The starting design is a nanobody that sits against the homolog of the phage PhiH1 repressor protein from Halobacterium salinarum. Every structure and binding outcome here is a computational prediction, and none has been measured in an assay.

Target sequence: MVREHSAWLRALDERLLEHLHEAGESNPMLMAEHPRFEEVGISSGQIRERCLQLADAGLAGMTGKGWFDVTTWGQQYLDVKVDSRHQPRRVL

Starting nanobody: QVQLQESGGGLVQAGGSLRLSCAASGTTFRINIGGWYRQAPGKEREFVAAITRNGFIFYADSVKGRFTISRDNAKNTVYLQMNSLKPEDTAVYYCAVNARRPSTGTNYDYWGQGTQVTVSS

Modelled complex:
């Protein structure tokens, strides 16, 4: 059964929000060099594209030219996602 | 420069339904994300539900399956349909939005005054 096109949050988006929450404000080039993203081969261009989408949605915010941080709303998403799962996520 | 007006609160028996509305007005703005928080007497404010401009939705566990958030971008309004209400849902419900100011490109959070929801057993 095909669901509607309302879901746009990607796994990368969660990883970006988690990183910004843990490390504080950052930019796509610094994030691309961080092990969290380097190990999966995500380019700084892809990171920038998703950060801009997250900022458009209000889950991240631009703090300066090309810099981003998580917003209160982005933090709220992370809080309910972890709480709603209750079990630690494991690599499968 | 964005003002939020909540409506639809009131007294309802347990098992009943209410629909809250949050109308945003002001100078030119775009709502990035909107949602609802609630605060019961003596408790901390807690998150209820949020919806982004592109329609991504998330809920607190305590309301998932009973509450439905939606938005009407033409009216700059966010709605919360609350079904199967419980006495534990009694609280002041606050609308909140993050809106972008086109003149600066900066985002700001705005809060409504709140609307009382009381669920009697």
């Amino acid at each position: 059964m095909v669901r509607e096109h309302s879901a746009w949050l990607r796994a990368l988006d969660e990883r970006l929000l988690e990183h910004l929450h843990e490390a504080g404000e950052s930019n796509p080039m610094l994030m691309a060099e961080h092990p969290r993203f380097e190990e999966v081969g995500i380019s700084s261009g892809q990171i920038r594209e998703r950060c801009l989408q997250l900022a458009d949605a209000g889950l991240a915010g631009m703090t300066g030219k090309g810099w981003f941080d998580v917003t209160t709303w982005g933090q709220q998403y992370l809080d309910v996602k972890v709480d709603s799962r209750h079990q630690p996520r494991r690599v499968l | 420069q964005v003002q939020l007006q909540e409506s639809g609160g009131g007294l309802v028996q347990a098992g009943g339904s209410l629909r809250l509305s949050c109308a945003a007005s002001g100078t030119t703005f775009r709502i990035n994300i909107g949602g609802w928080y609630r605060q019961a007497p003596g408790k901390e404010r807690e998150f209820v539900a949020a919806i982004t401009r592109n329609g991504f939705i998330f809920y607190a566990d305590s309301v998932k399956g009973r509450f439905t958030i939606s938005r009407d971008n033409a009216k700059n309004t966010v709605y919360l349909q609350m079904n199967s209400l419980k006495p534990e849902d009694t609280a002041v419900y606050y609308c909140a939005v993050n809106a972008r100011r086109p003149s600066t490109g900066t985002n700001y959070d705005y809060w409504g005054q709140g609307t009382q929801v009381t669920v009697s057993s």

Residues are numbered sequentially along each chain, without an antibody numbering scheme. The binder surrounds the target's W73 with I33, Y37, A50 and A96, and its D109 accepts a hydrogen bond from that tryptophan. Binder residues F47, F56 and F58 cover a neighbouring patch formed by the target's W8, L9, L59, Q76, Y77 and V80. On another flank, the binder's R30 and R53 form salt bridges with the target's D56.

Relative to the starting design, D109K is predicted to make the nanobody a far poorer binder. This CDR3 aspartate hydrogen-bonds to the target's W73, whereas lysine cannot accept that bond and reverses the local charge. The variant finds no reliable placement on the target, so we cannot tell which change matters.

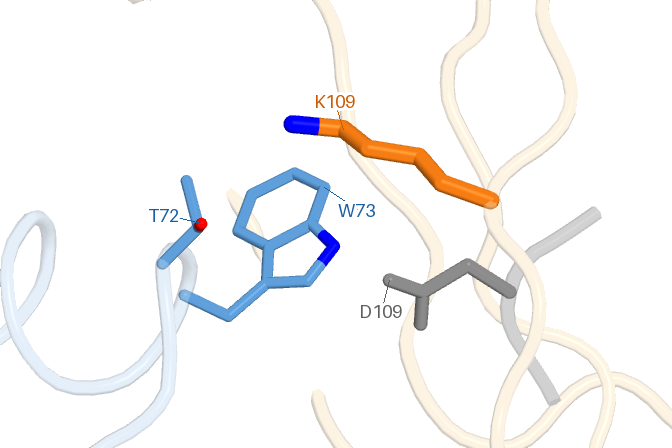
D109K beside target T72 and W73, with the old side chain gray, the new one orange and target residues blue. These views use one predicted model apiece and draw its polar contacts as dashes; the discussion ignores those that don't recur across predictions.

The Y59W variant's affinity is estimated to be close to that of the best design so far. Either ring at this CDR2 position only grazes the target's V80, so the larger one has little to add. The bond from the binder's D109 to W73 disappears without apparent cost, suggesting that it is dispensable. The starting design is kept.

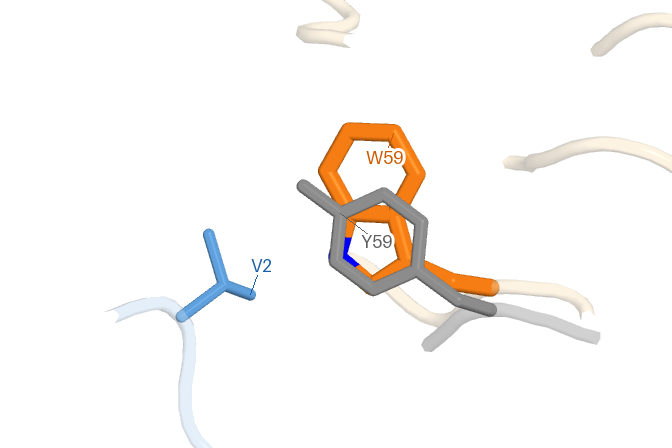
Y59W with target V2.

With N32L, R53Y and T106G in place, the binder is predicted to outperform the best design so far. In CDR1, L32 keeps the asparagine's contact with the target's D56 and also reaches G58. In CDR2, Y53 trades a salt bridge for packing against the target's D56 and A57. Position 106 makes no lasting contact either way, and the D109 bond again drops out. Covering this helix end may be worth more than an exposed charge pair, though the substitutions cannot be credited separately. All three are carried forward.

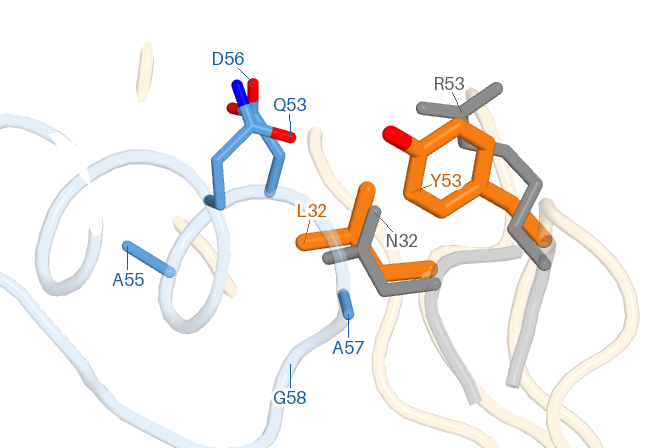
N32L and R53Y near target Q53, A55, D56, A57 and G58.

If the binder takes on R30T, L32I and Y53H, its predicted engagement with the target falls below that of the best design so far. T30 loses the arginine's faint contact with the target's D56, and I32 only skims the D56 to G58 stretch where leucine packs. H53 hydrogen-bonds to D56, including its backbone, but gives up A57. The new bonds seem not to repay the lost packing.

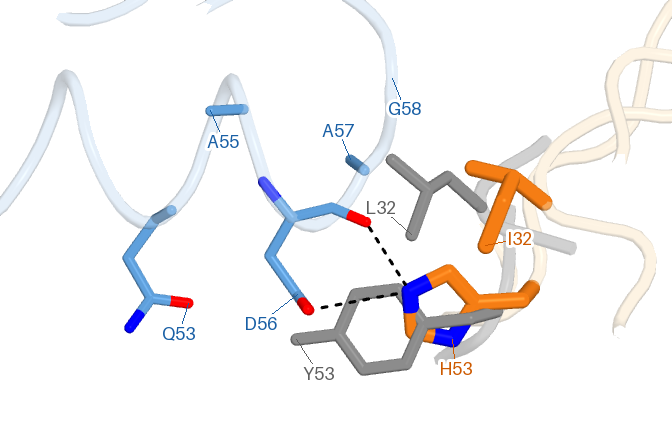
L32I and Y53H against the target stretch containing D56, A57 and G58.

R30V, G34K and G35E together are predicted to make a far poorer binder than the best design so far, with no settled binding mode. R30 has little contact to lose, but both CDR1 glycines lie at the edge of the target's W73. Long, charged side chains there could crowd the tryptophan or disturb the nanobody's fold.

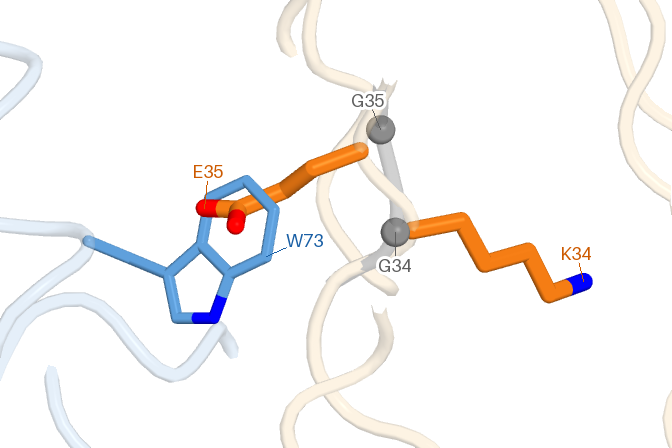
G34K and G35E near target W73, superimposed on the earlier design's pose.

For the variant combining L32G, F58Y and N98Y, estimated affinity is far below that of the best design so far, and its position on the target is uncertain. Glycine removes the side chain that covers the target's D56 and G58. F58Y adds a hydroxyl to a ring nestled against the target's L59, Q76 and Y77, while N98Y enlarges a residue near W73. This variant cannot separate their effects.

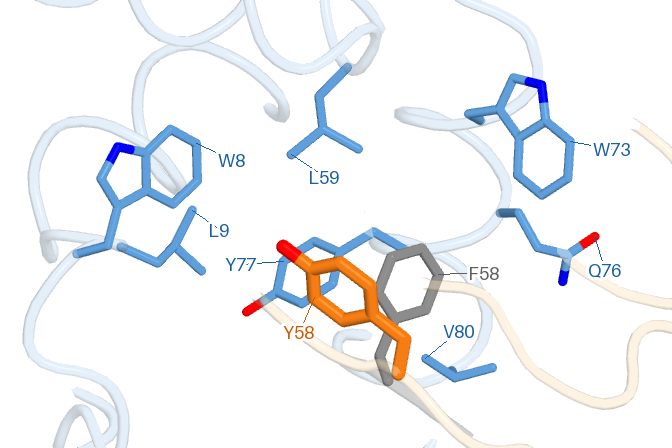
F58Y among target L59, Q76, Y77 and their neighbours, superimposed on the earlier design's pose.

With V97Y in place, the binder is expected to underperform the best design so far by a wide margin. This valine at the base of CDR3 has only a glancing contact with the target's W73, yet its replacement leaves no dependable complex. The contacts do not explain this, although a bulky ring might disturb the base of the loop.

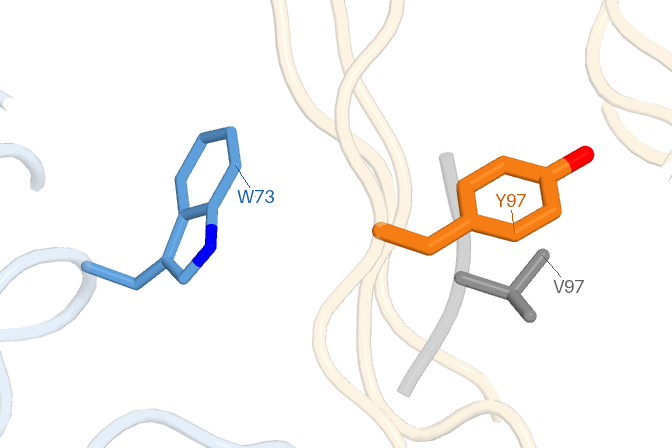
V97Y beside target W73.

If the binder takes on N98Y alone, its modelled engagement is enhanced over the best design so far. Asparagine only brushes the target's W73, whereas tyrosine packs against both W73 and G58, plausibly filling unused space. The binder also shifts: its N54 and F56 leave the target's W8 and L9, N54 bonds to the backbone of Q53, and T52 reaches L59. N98Y is carried forward, and the earlier triple's loss now points toward L32G or F58Y.

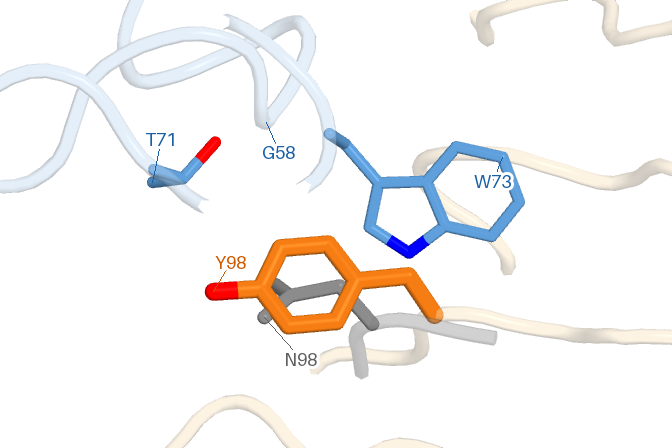
N98Y with target G58, T71 and W73.

Relative to the best design so far, F58I with Y98N yields a far poorer predicted binder. The CDR2 phenylalanine lies against the target's Q76, Y77 and V80, but isoleucine holds no consistent contact. The binder moves, its F47 leaves V80, and N98 meets the target's G58 and T71. Reverting position 98 undoes the previous gain, and losing the broad ring at 58 probably deepens the fall.

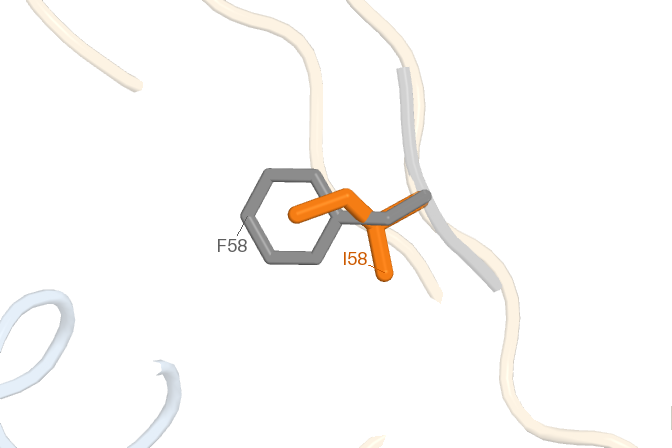
F58I, with the old binder superimposed on the new pose and no target residue within drawing range.

The variant carrying G55S and F58E has an estimated affinity far lower than that of the best design so far, and no convincing docked arrangement. Glutamate puts a charge where the ring meets the target's Y77 and V80, probably an expensive place to bury one. The binder's G55 makes no regular contact, but serine could still alter the CDR2 turn.

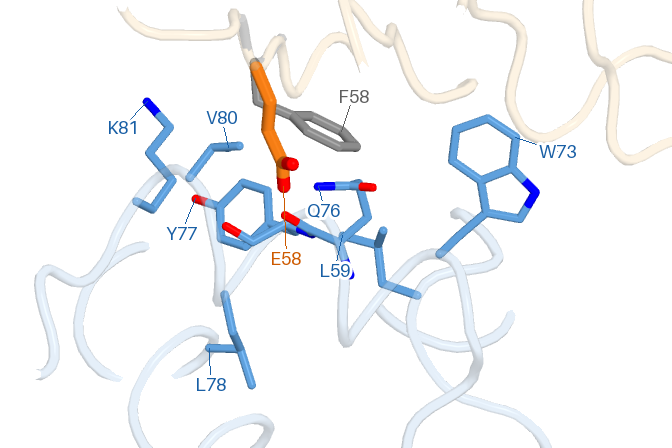
F58E near target Q76, Y77, V80 and their neighbours, superimposed on the earlier design's pose.

With I57A in place, the binder is predicted to match the best design so far. This CDR2 isoleucine scarcely reaches the target's K81, and alanine makes no persistent contact, so the side chain seems to contribute little. The binder's N54 also lets go of the target's Q53 and A57 without evident penalty. The substitution is not adopted here.

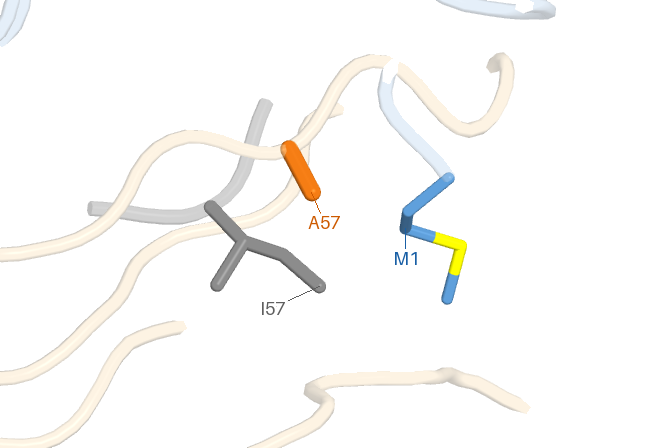
I57A with target M1.

If the binder takes on I33Y and I57F, its engagement will likely be severely impaired compared with the best design so far. No well-defined complex emerges. The binder's I33 fits against the target's G58 and W73, where a tyrosine may be too large. Position 57 is peripheral, making it the less likely cause, though it is not excluded.

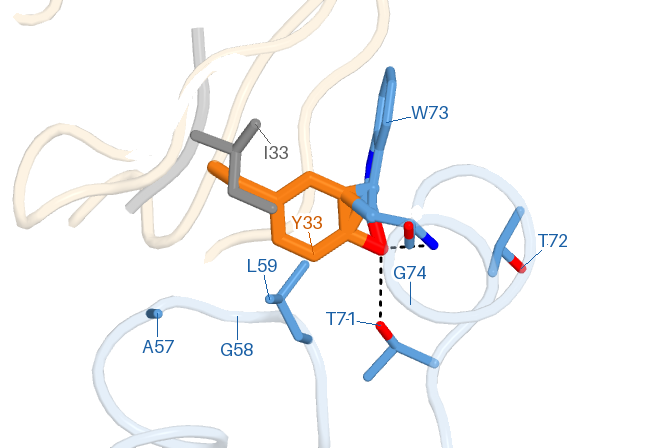
I33Y among target G58, W73 and surrounding residues.

I33P with I57A is predicted to make a poorer binder than the best design so far. Proline still contacts the target's G58 and W73, but the binder shifts, its F56 leaving the target's L59 for W8 and L9. Because I57A alone is neutral, proline is the probable cause, perhaps by filling the space less well or constraining the CDR1 backbone.

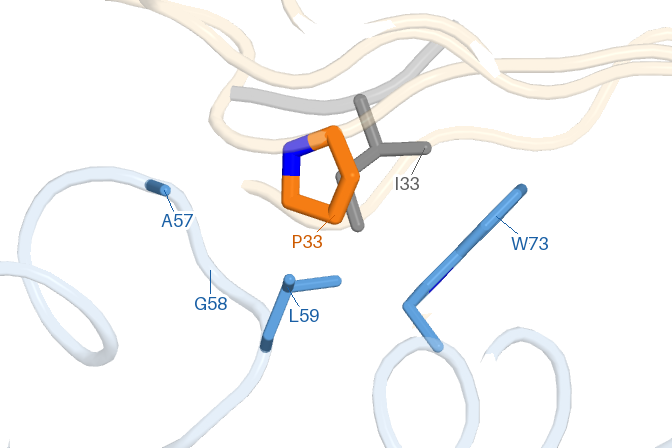
I33P beside target A57, G58, L59 and W73.

With G55V and Y98W, estimated affinity drops far below that of the best design so far, and the binder has no clear resting place. Tryptophan may be too bulky for the spot that tyrosine occupies against the target's G58 and W73. Equally, a branched valine may strain the CDR2 turn that glycine allows.

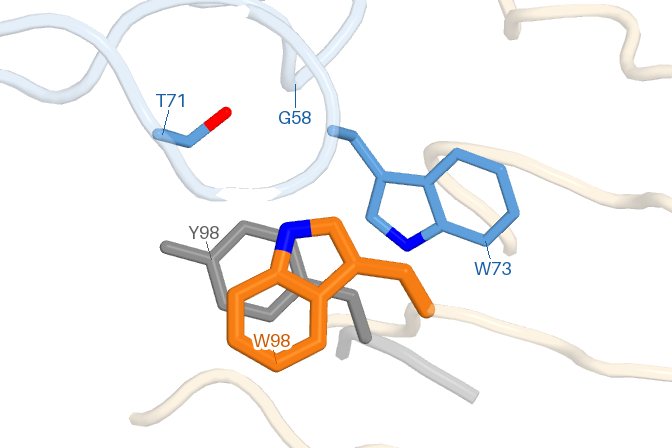
Y98W with target G58, T71 and W73.

Carrying I33L and Y98N, the binder is expected to trail the best design so far by a long way. Both original residues pack against the target's G58 and W73, and the variant cannot be placed with confidence. An earlier design with N98 does dock, differing only at position 33, which implicates leucine. The site seems sensitive to shape, since leucine and isoleucine differ only in branching.

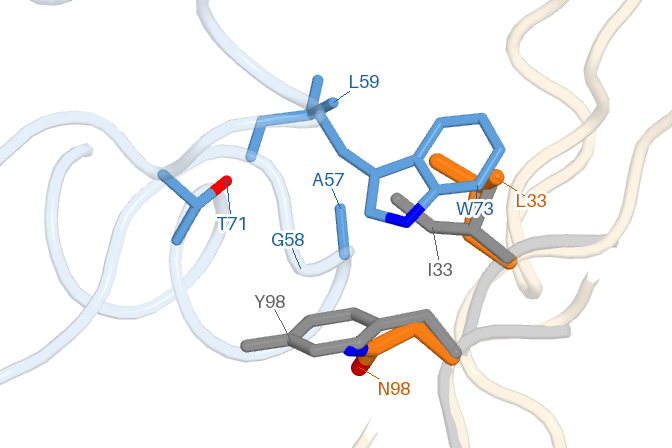
I33L and Y98N near target G58, T71 and W73, superimposed on the earlier design's pose.

If the binder takes on A50Q, its predicted engagement is greatly weakened relative to the best design so far. The methyl group of this CDR2 alanine sits directly against the target's W73. With glutamine, no credible binding geometry remains, presumably because a longer, polar side chain occupies space that the tryptophan needs.

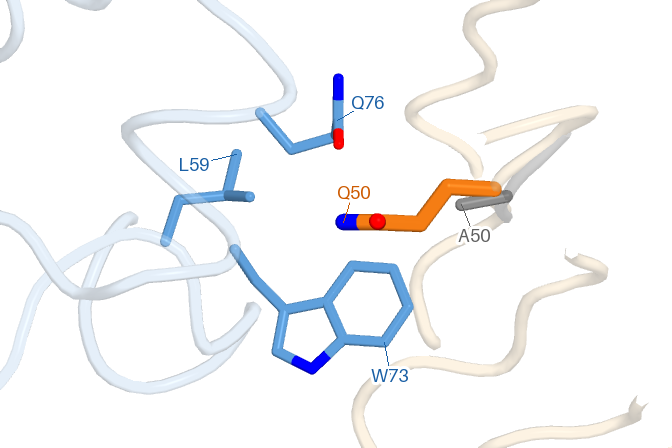
A50Q near target L59, W73 and Q76, superimposed on the earlier design's pose.

Combining A50Q, I57L and Y98L gives a far poorer predicted binder than the best design so far, again without a defined placement. Y98L replaces the ring against the target's G58 and W73, and I57L changes a peripheral residue. A50Q alone is enough to produce this result, so we learn little about either leucine.

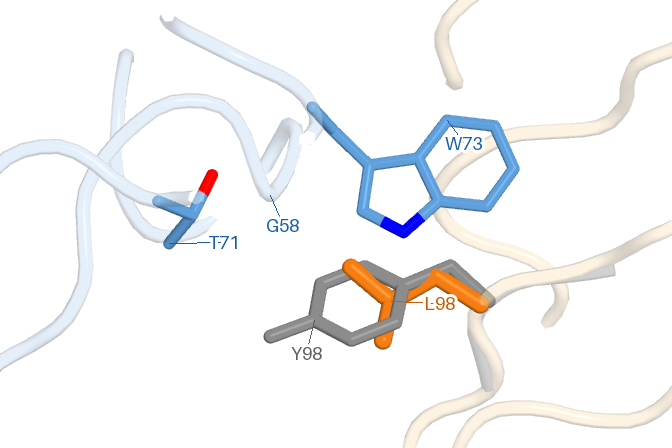
Y98L with target G58, T71 and W73.

For I57A with Y98Q, affinity is estimated to be higher than that of the best design so far. Q98 keeps the packing on the target's W73 and adds a hydrogen bond to the backbone of G58, while the binder's A57 stays clear of the target. The binder's Y53 regains the target's D56 and A57 and F56 regains W8, as N54 releases Q53. Since I57A alone is neutral, glutamine probably supplies the gain, offering a polar amide with more reach than asparagine. Both substitutions are kept.

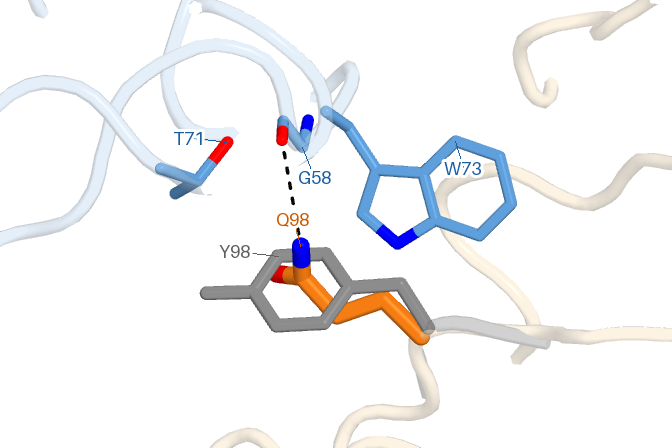
Y98Q with target G58, T71 and W73, the old binder superimposed on the new pose.

This last variant is the best overall. It differs from the start by N32L, R53Y, I57A, N98Q and T106G, and is predicted to bind far better, with a confidently modelled interface.

Final sequence: QVQLQESGGGLVQAGGSLRLSCAASGTTFRILIGGWYRQAPGKEREFVAAITYNGFAFYADSVKGRFTISRDNAKNTVYLQMNSLKPEDTAVYYCAVQARRPSTGGNYDYWGQGTQVTVSS

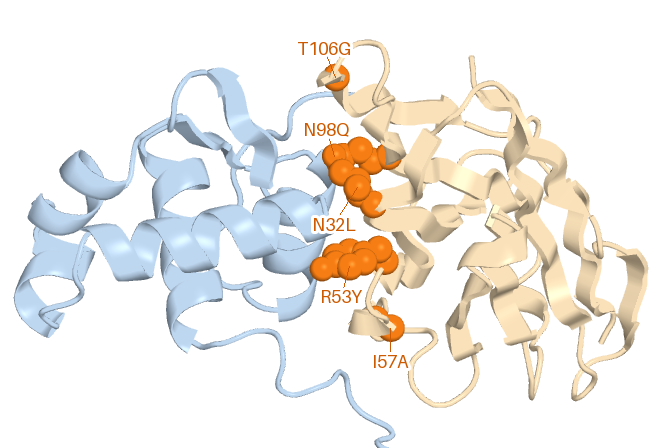
The final complex, with the target pale blue, the binder pale orange and side chains that differ from the start as orange spheres.

The predictions favor, above all, a close fit around the target's W73, supplied by the binder's I33, Y37, A50, A96 and Q98. Position 33 does best with isoleucine and position 50 with a small alanine. At 98, tyrosine improves on asparagine, and glutamine appears better still, packing on W73 while bonding to the target's G58 backbone. The binder's D109 bonds to W73 in the final design, and although that bond comes and goes, lysine there is strongly disfavored.

On the target's patch from W8 and L9 across L59 to Q76, Y77 and V80, the favored designs keep phenylalanines at binder positions 47, 56 and 58, though only 58 is varied, and always alongside other changes. Around the target's D56 to G58, they pack with L32 and Y53 and do without the original salt bridges. Binder positions 57 and 59 tolerate alanine and tryptophan, respectively. The predictions argue against bulk at binder positions 50 and 97 and against reshaping 33. Less certainly, they also disfavor losing the phenylalanine at 58 or replacing the glycines at 34, 35 and 55.